Researcher: The target is a bacterial L-dopachrome isomerase: MPMIRLQCPQEIPADVLAELSSLVAETIGKPEKYVMVVAEKADLMMSGIAGSAVYAEVKSLGGLNRVVNHELTMKICILLNDHLGIPADRIYVTFQSLVPDHWGWNGSTFG

The starting binder is a nanobody: QVQLVESGGGLVQAGGSLRLSCGASGTIARIYAQGWYRQASGKQRELVASINTFGHTFYADSVKGRFTISRDNAKNTVYLQMNSLKPEDTAVYYCKASLLYRRRFAGYWGQGTQVTVSS

This is the structural model for those sequences.
Amino acid sequence: MPMIRLQCPQEIPADVLAELSSLVAETIGKPEKYVMVVAEKADLMMSGIAGSAVYAEVKSLGGLNRVVNHELTMKICILLNDHLGIPADRIYVTFQSLVPDHWGWNGSTFG
Amino acid sequence: QVQLVESGGGLVQAGGSLRLSCGASGTIARIYAQGWYRQASGKQRELVASINTFGHTFYADSVKGRFTISRDNAKNTVYLQMNSLKPEDTAVYYCKASLLYRRRFAGYWGQGTQVTVSS
């Protein structure tokens, strides 16, 4: 069960969200039907400078490690820069592995 | 389309050094990362080192401080300098190029070069 949540001052187009869903599934190694992508418009200030930037959170029930997290960071930065022109040095990505007891779906946890 | 040609593998005694080379040709402008993976007999292929277009290198914990990845942009060639080699470094080493093309992530692999470290 992976998810990615992005906050960005500009609109993230639906086709970019679809590509984020696919790259998260492929890179973590989980079926895309289990992926959720959340996009939120937000005012961001990074290094004291407003404007083009992204904060992303990746959460998953397994499949996150040092190698995967590096690959996700590269792909997310490349995708957002290529499609939206967001500089890679203004993109933060954080990662959280969750245990089954800490992930609820359909009225229960996976624990 | 990207073609990758590896060289530099061979037999070396423990504590020795080797330098692997990977030349890239074809549609190389779309490459965002290049790296080295290895596969020991009976094991899964694992990332050893990579270098990306953002100027960052990445190393597996097992090779940090011993291996150095570098790129010669003029020759479109990526190198892996392997120092202080150990028998557990014995594997087939594969070069990989990673691309984003028409909104699809793709990888291209070399044919592999054998590295054998004798004790």

Where do they meet?

Modeller: On a mostly helical face, formed by target residues between D15 and L23 and between R66 and H83, plus A88 in a loop. Hydrophobic M74, I78 and L79 lie among charged neighbours. Numbering is sequential along each chain, not by an antibody scheme. All structures and binding outcomes here are computed, with no measurement behind them. Each step is compared with the incumbent, the best design so far.

Researcher: The first step is F58->Y, in CDR2.

Modeller: Predicted affinity falls sharply. Binder F58 rests against target R66, V67 and H70, whereas the variant has no reliable placement. Tyrosine adds only a hydroxyl, so the spot may lack room for it or a partner for a buried polar group.

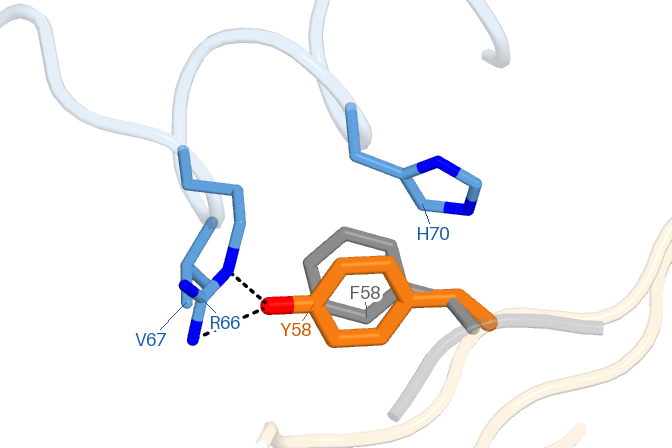
F58->Y beside target R66, V67 and H70, with the old side chain gray, the new one orange and target residues blue. Here and below, any dashes link polar atoms that lie close in one sampled model; the description keeps to bonds found in a majority of the models.

Researcher: What about S50->G/Y59->W/L100->R/F105->L?

Modeller: That is a much poorer predicted binder, with an uncertain pose. In the incumbent's CDR2, S50 grazes target H70 and the Y59 backbone hydrogen-bonds to R66. In CDR3, L100 meets target I78, L79 and D82, and F105 meets L23 and K75. Adding charge and shrinking a side chain at this hydrophobic patch could both hurt, but no substitution is isolated.

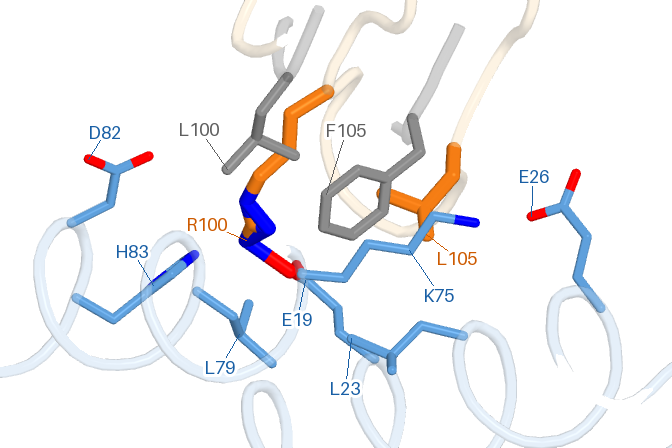
L100->R/F105->L near target L23, K75, L79 and D82.

Researcher: And F54->M/F58->Q/R103->S/F105->E?

Modeller: The predicted effect is strongly negative, and no dependable complex emerges. Binder F54, in CDR2, covers target C77, I78 and A88, while R103, in CDR3, forms a salt bridge with D15 and touches E19 and H83. Losing that charge along with the rings at 54, 58 and 105 probably removes too much support.

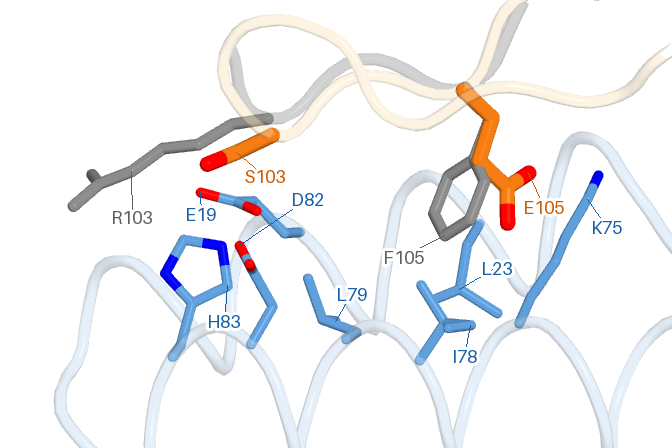
R103->S/F105->E laid onto the incumbent's pose, near target E19, L23, K75 and H83.

Researcher: How does F58->S/Y59->E fare?

Modeller: Predicted affinity drops steeply, and the binder's position is unresolved. Serine could hardly replace the ring against target R66, V67 and H70. Glutamate might seem to suit R66, but binder 59 bonds to it through the backbone, so a new side chain need not help.

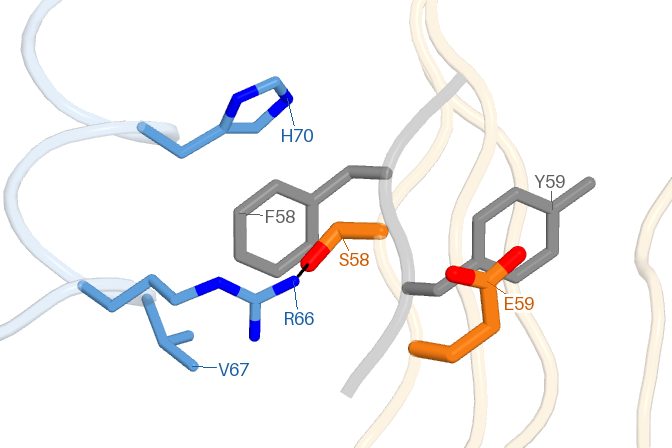
F58->S/Y59->E beside target R66, V67 and H70.

Researcher: What happens with N52->G, in CDR2?

Modeller: It is a poorer predicted binder. Binder N52 leans on target M74, and glycine keeps no lasting contact. The methionine presumably loses some cover, and the loop may also loosen.

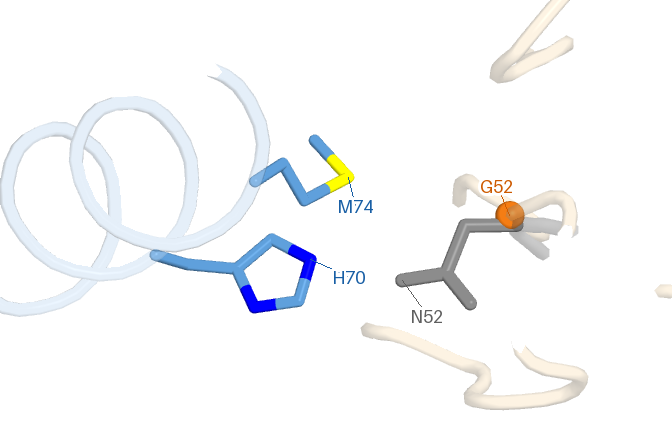
N52->G near target H70 and M74.

Researcher: Next is S50->G/F58->P/L100->Y/F105->Y.

Modeller: The predicted effect is heavily negative. With no trustworthy pose, the fate of the old contacts around target H70, I78 and L23 is unclear. Proline at binder 58 removes the ring and may distort the strand, though any of these substitutions could contribute.

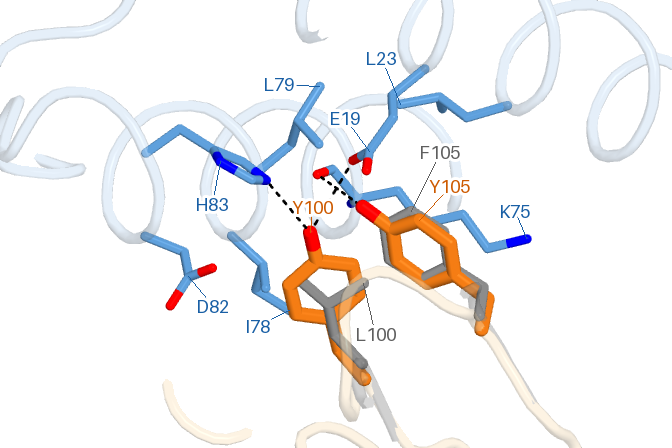
L100->Y/F105->Y near target E19, L23, K75, I78 and H83.

Researcher: And L100->Y alone?

Modeller: Predicted affinity rises, and this becomes the incumbent. Leucine touches target I78, L79 and D82. Tyrosine gives up L79, keeps I78 and D82, and hydrogen-bonds to E19 and H83. A ring with a polar tip seems to suit this border between hydrophobic and polar surface. The previous step shows how a useful substitution can be hidden in a group.

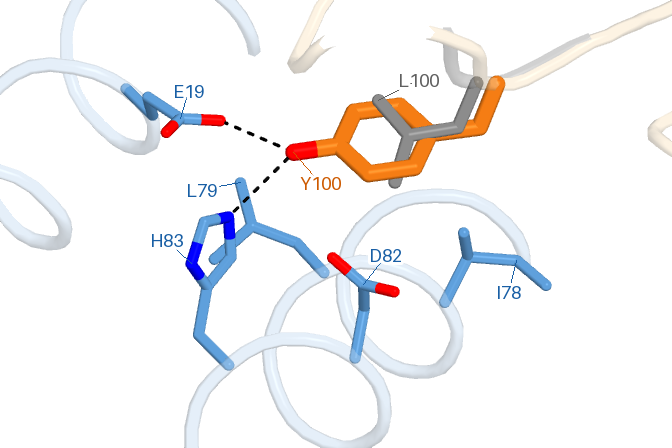
L100->Y among target E19, I78, L79, D82 and H83.

Researcher: On that background, Y32->R/F58->L?

Modeller: This is a better predicted binder, and both substitutions carry forward. In CDR1, R32 lies against target I78 as tyrosine does, and L58 retains R66, V67 and H70. Elsewhere, binder F54 gains M74, Y100 trades its hydrogen bonds with E19 and H83 for bonding to D82, and R103 loses a salt bridge to E19. Leucine may fit more comfortably than a ring, but the credit cannot be divided.

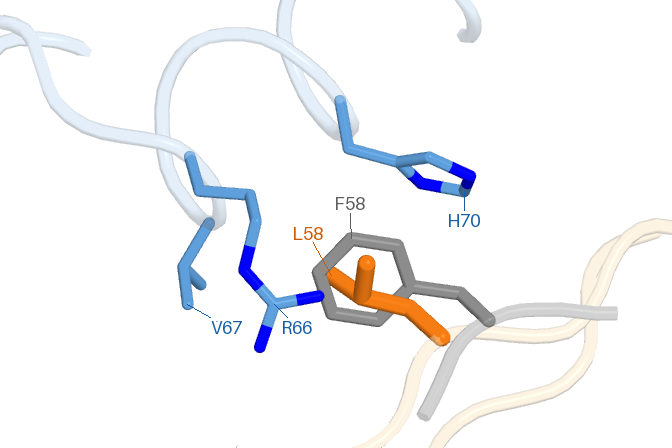
F58->L against target R66, V67 and H70.

Researcher: What does R32->K/Y100->F do?

Modeller: Predicted affinity is essentially unchanged, so the incumbent stays. Lysine still reaches target I78. Phenylalanine keeps I78, L79 and D82 but lacks the hydrogen bond to D82, suggesting that the ring at binder 100 matters more than its hydroxyl.

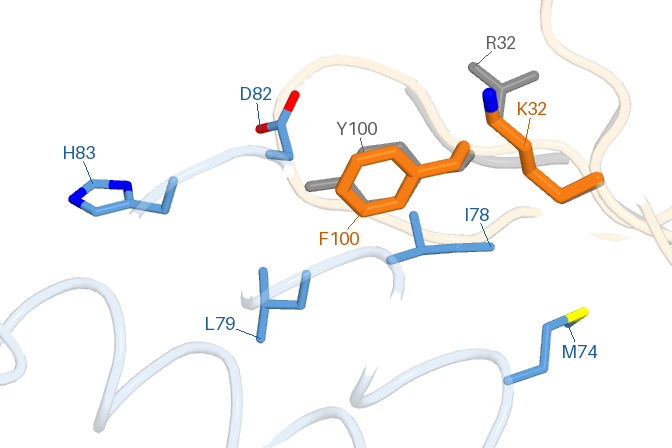
R32->K/Y100->F near target M74, I78, L79 and D82.

Researcher: And R32->A/R103->T?

Modeller: The predicted effect is neutral. Binder A32 touches target M74 instead of I78. T103 stays against H83 but loses arginine's hydrogen bond there, its E19 contact and its salt bridge to D15. Binder T53 picks up I78, while F105 leaves L23. Neither arginine appears essential.

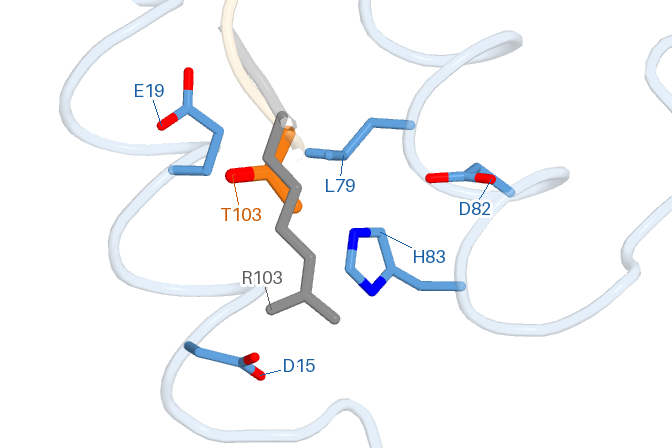
R103->T near target D15, E19 and H83.

Researcher: What about L58->V/S98->E?

Modeller: Predicted affinity falls. The shorter V58 keeps target H70 but loses R66 and V67. In CDR3, S98 only skims M74 and K75, while E98 forms a salt bridge with K75 but sits near the like charge of E71. Lost packing, repulsion or both may outweigh the new bridge.

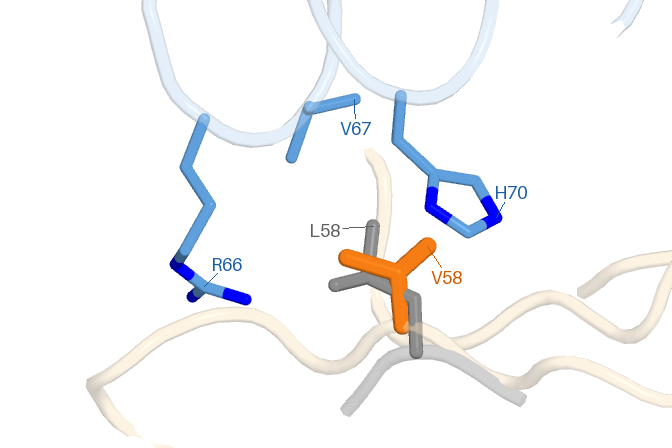
L58->V beside target R66, V67 and H70.

Researcher: Then S98->L by itself?

Modeller: It is neither a better nor a poorer predicted binder. Leucine settles against target K75, where serine makes only slight contact, but binder F105 loses L23. The gain and loss may cancel.

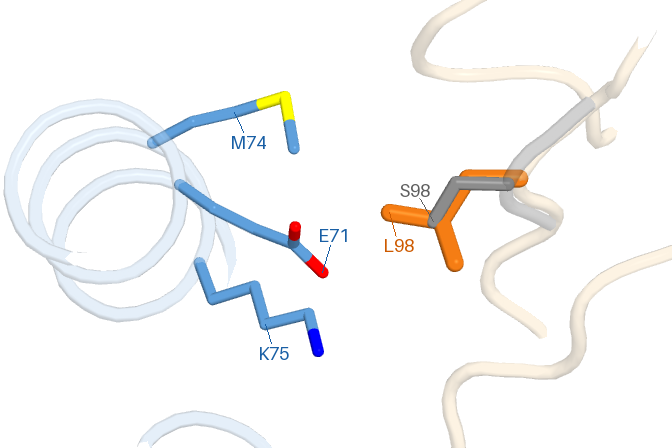
S98->L near target E71, M74 and K75.

Researcher: How about H56->G/T57->I/Y101->V/G107->D?

Modeller: The predicted effect is positive, making this the new incumbent. Binder 56 and 57, in CDR2, just brush target H70 before and after. Positions 101 and 107, in CDR3, have no persistent contact either way, and R103 loses its packing against E19. The contacts don't explain the gain; altered loop shape is one possibility.

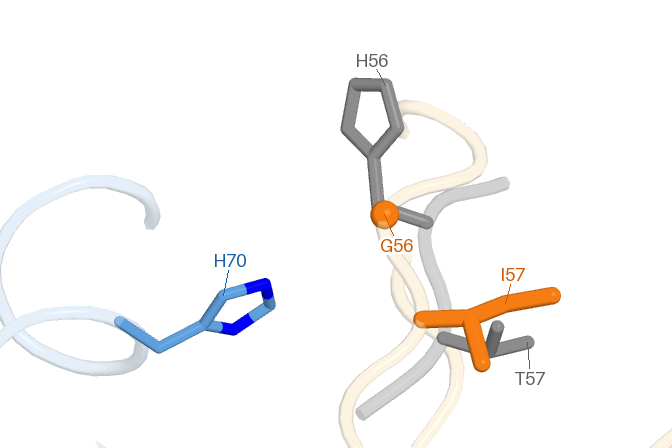
H56->G/T57->I near target H70.

Researcher: Next, F54->I/Y100->I.

Modeller: That is a far poorer predicted binder. F54 spans target M74, C77, I78 and A88, whereas I54 reaches only I78. I100 scarcely meets I78 and D82 and cannot make tyrosine's hydrogen bond. Hydrophobicity alone seems insufficient, with reach and shape also mattering, though the two losses are not separated.

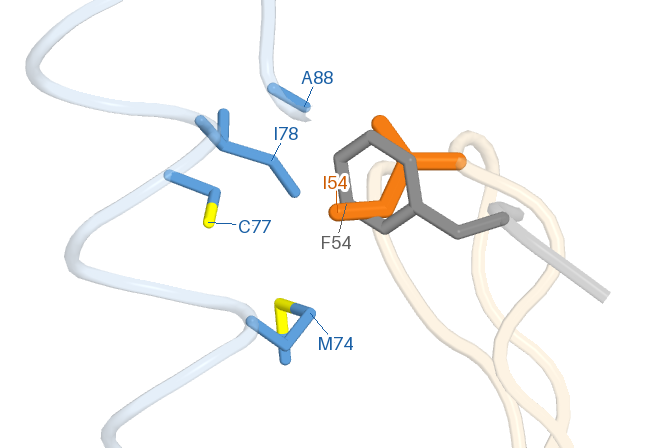
F54->I near target M74, C77, I78 and A88.

Researcher: And R32->E/A33->G, in CDR1?

Modeller: Predicted affinity holds about level. Binder E32 keeps target I78 and adds M74, which G33 largely lets go. Binder R103 gains a hydrogen bond to the D82 backbone, R104 contacts E19, and D107 pairs with K75. Against that, L58 loses R66 and V67, and framework D61 loses its salt bridge to R66. Charge at binder 32 seems to matter little.

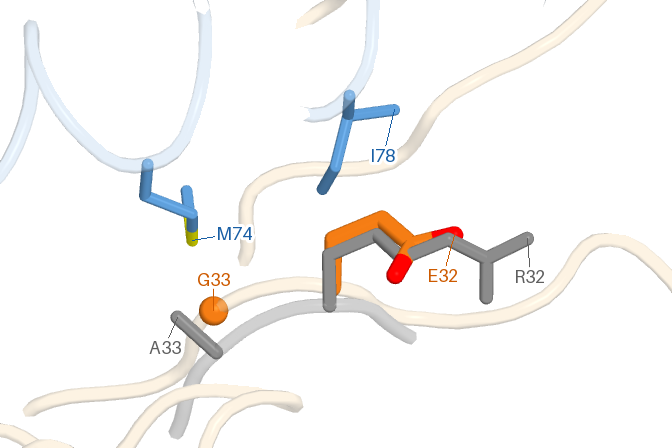
R32->E/A33->G beside target M74 and I78.

Researcher: What of R32->I/T53->R/F54->V/R104->H?

Modeller: Predicted affinity falls a long way. Binder I32 keeps target I78 and adds M74, and 53 remains at the fringe of I78. But V54 has no stable contact with the patch phenylalanine covers. In CDR3, H104 only grazes E19, losing arginine's salt bridge there and its hydrogen bond to S22. Those losses are the likeliest causes.

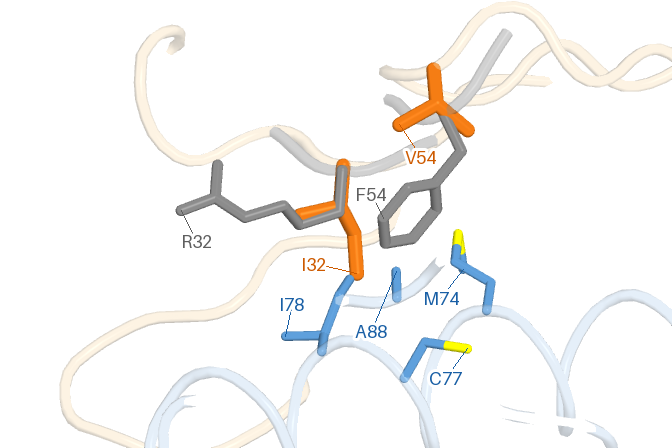
R32->I/F54->V near target M74, C77, I78 and A88.

Researcher: And G56->L/I57->L/Y59->A/F105->M?

Modeller: The predicted effect is severely negative, with no credible pose. Binder F105 lies across target L23, K75 and I78, and flexible methionine may fill that space poorly. Changes at 56 and 57, near H70, or at 59, whose backbone bonds to R66, could also unsettle CDR2.

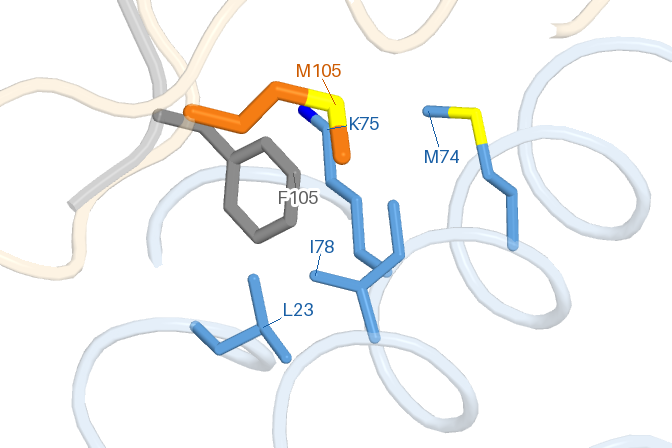
F105->M laid onto the incumbent's pose, near target L23, M74, K75 and I78.

Researcher: What about I57->L alone?

Modeller: Predicted affinity hardly moves. Either side chain only skims target H70, while binder R104 switches its salt bridge from E19 to E26. This substitution alone is therefore unlikely to explain the previous step.

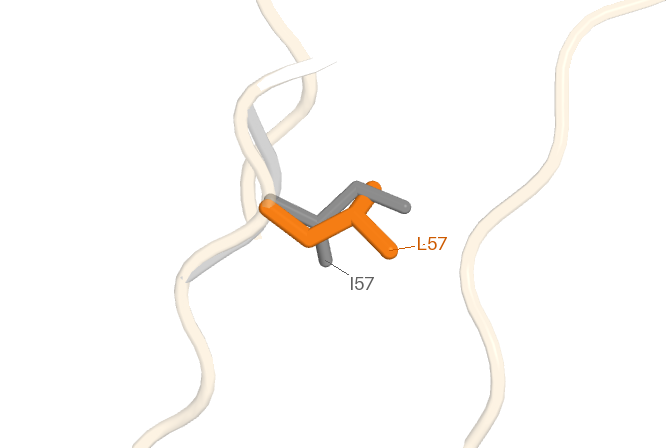
I57->L, with no target residue close enough to be drawn.

Researcher: Which design comes out best overall?

Modeller: The one carrying Y32->R/H56->G/T57->I/F58->L/L100->Y/Y101->V/G107->D. It is a far better predicted binder than the start, with a confidently modelled interface.

Its sequence is: QVQLVESGGGLVQAGGSLRLSCGASGTIARIRAQGWYRQASGKQRELVASINTFGGILYADSVKGRFTISRDNAKNTVYLQMNSLKPEDTAVYYCKASLYVRRRFADYWGQGTQVTVSS

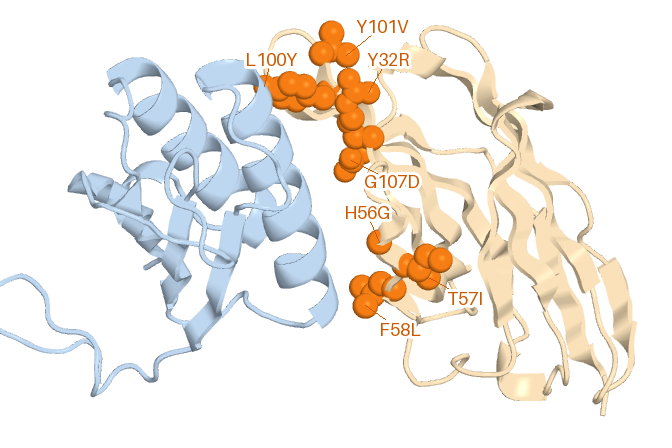
The whole final complex, with the target pale blue, the binder pale orange and side chains that differ from the start as orange spheres.

Researcher: So what does this target want from a binder?

Modeller: The predictions favor broad hydrophobic cover around target M74 and I78. That means phenylalanine at binder 54, an aromatic ring at 100, and phenylalanine at 105 reaching L23 and K75. Every variant replacing F54 or F105 is a much poorer predicted binder, although each includes other substitutions. N52 is worth keeping against M74. At target R66, V67 and H70, the favored designs have leucine at binder 58, with framework L47 against V67 and both D61 and the Y59 backbone engaging R66.

Around that core, the final model pairs binder K96 with target E71, R103 with D82 and H83, and R104 with E19 and S22. The arginines change partners between designs, so particular salt bridges deserve less trust. Binder 32 tolerates varied side chains, and 103, 98 and 57 have some latitude.

The predictions argue against glycine at 52 and tyrosine at 58. Less directly, they disfavor small or polar residues at 58, branched aliphatic residues replacing the rings at 54 and 100, and an acid at 98 beside target E71.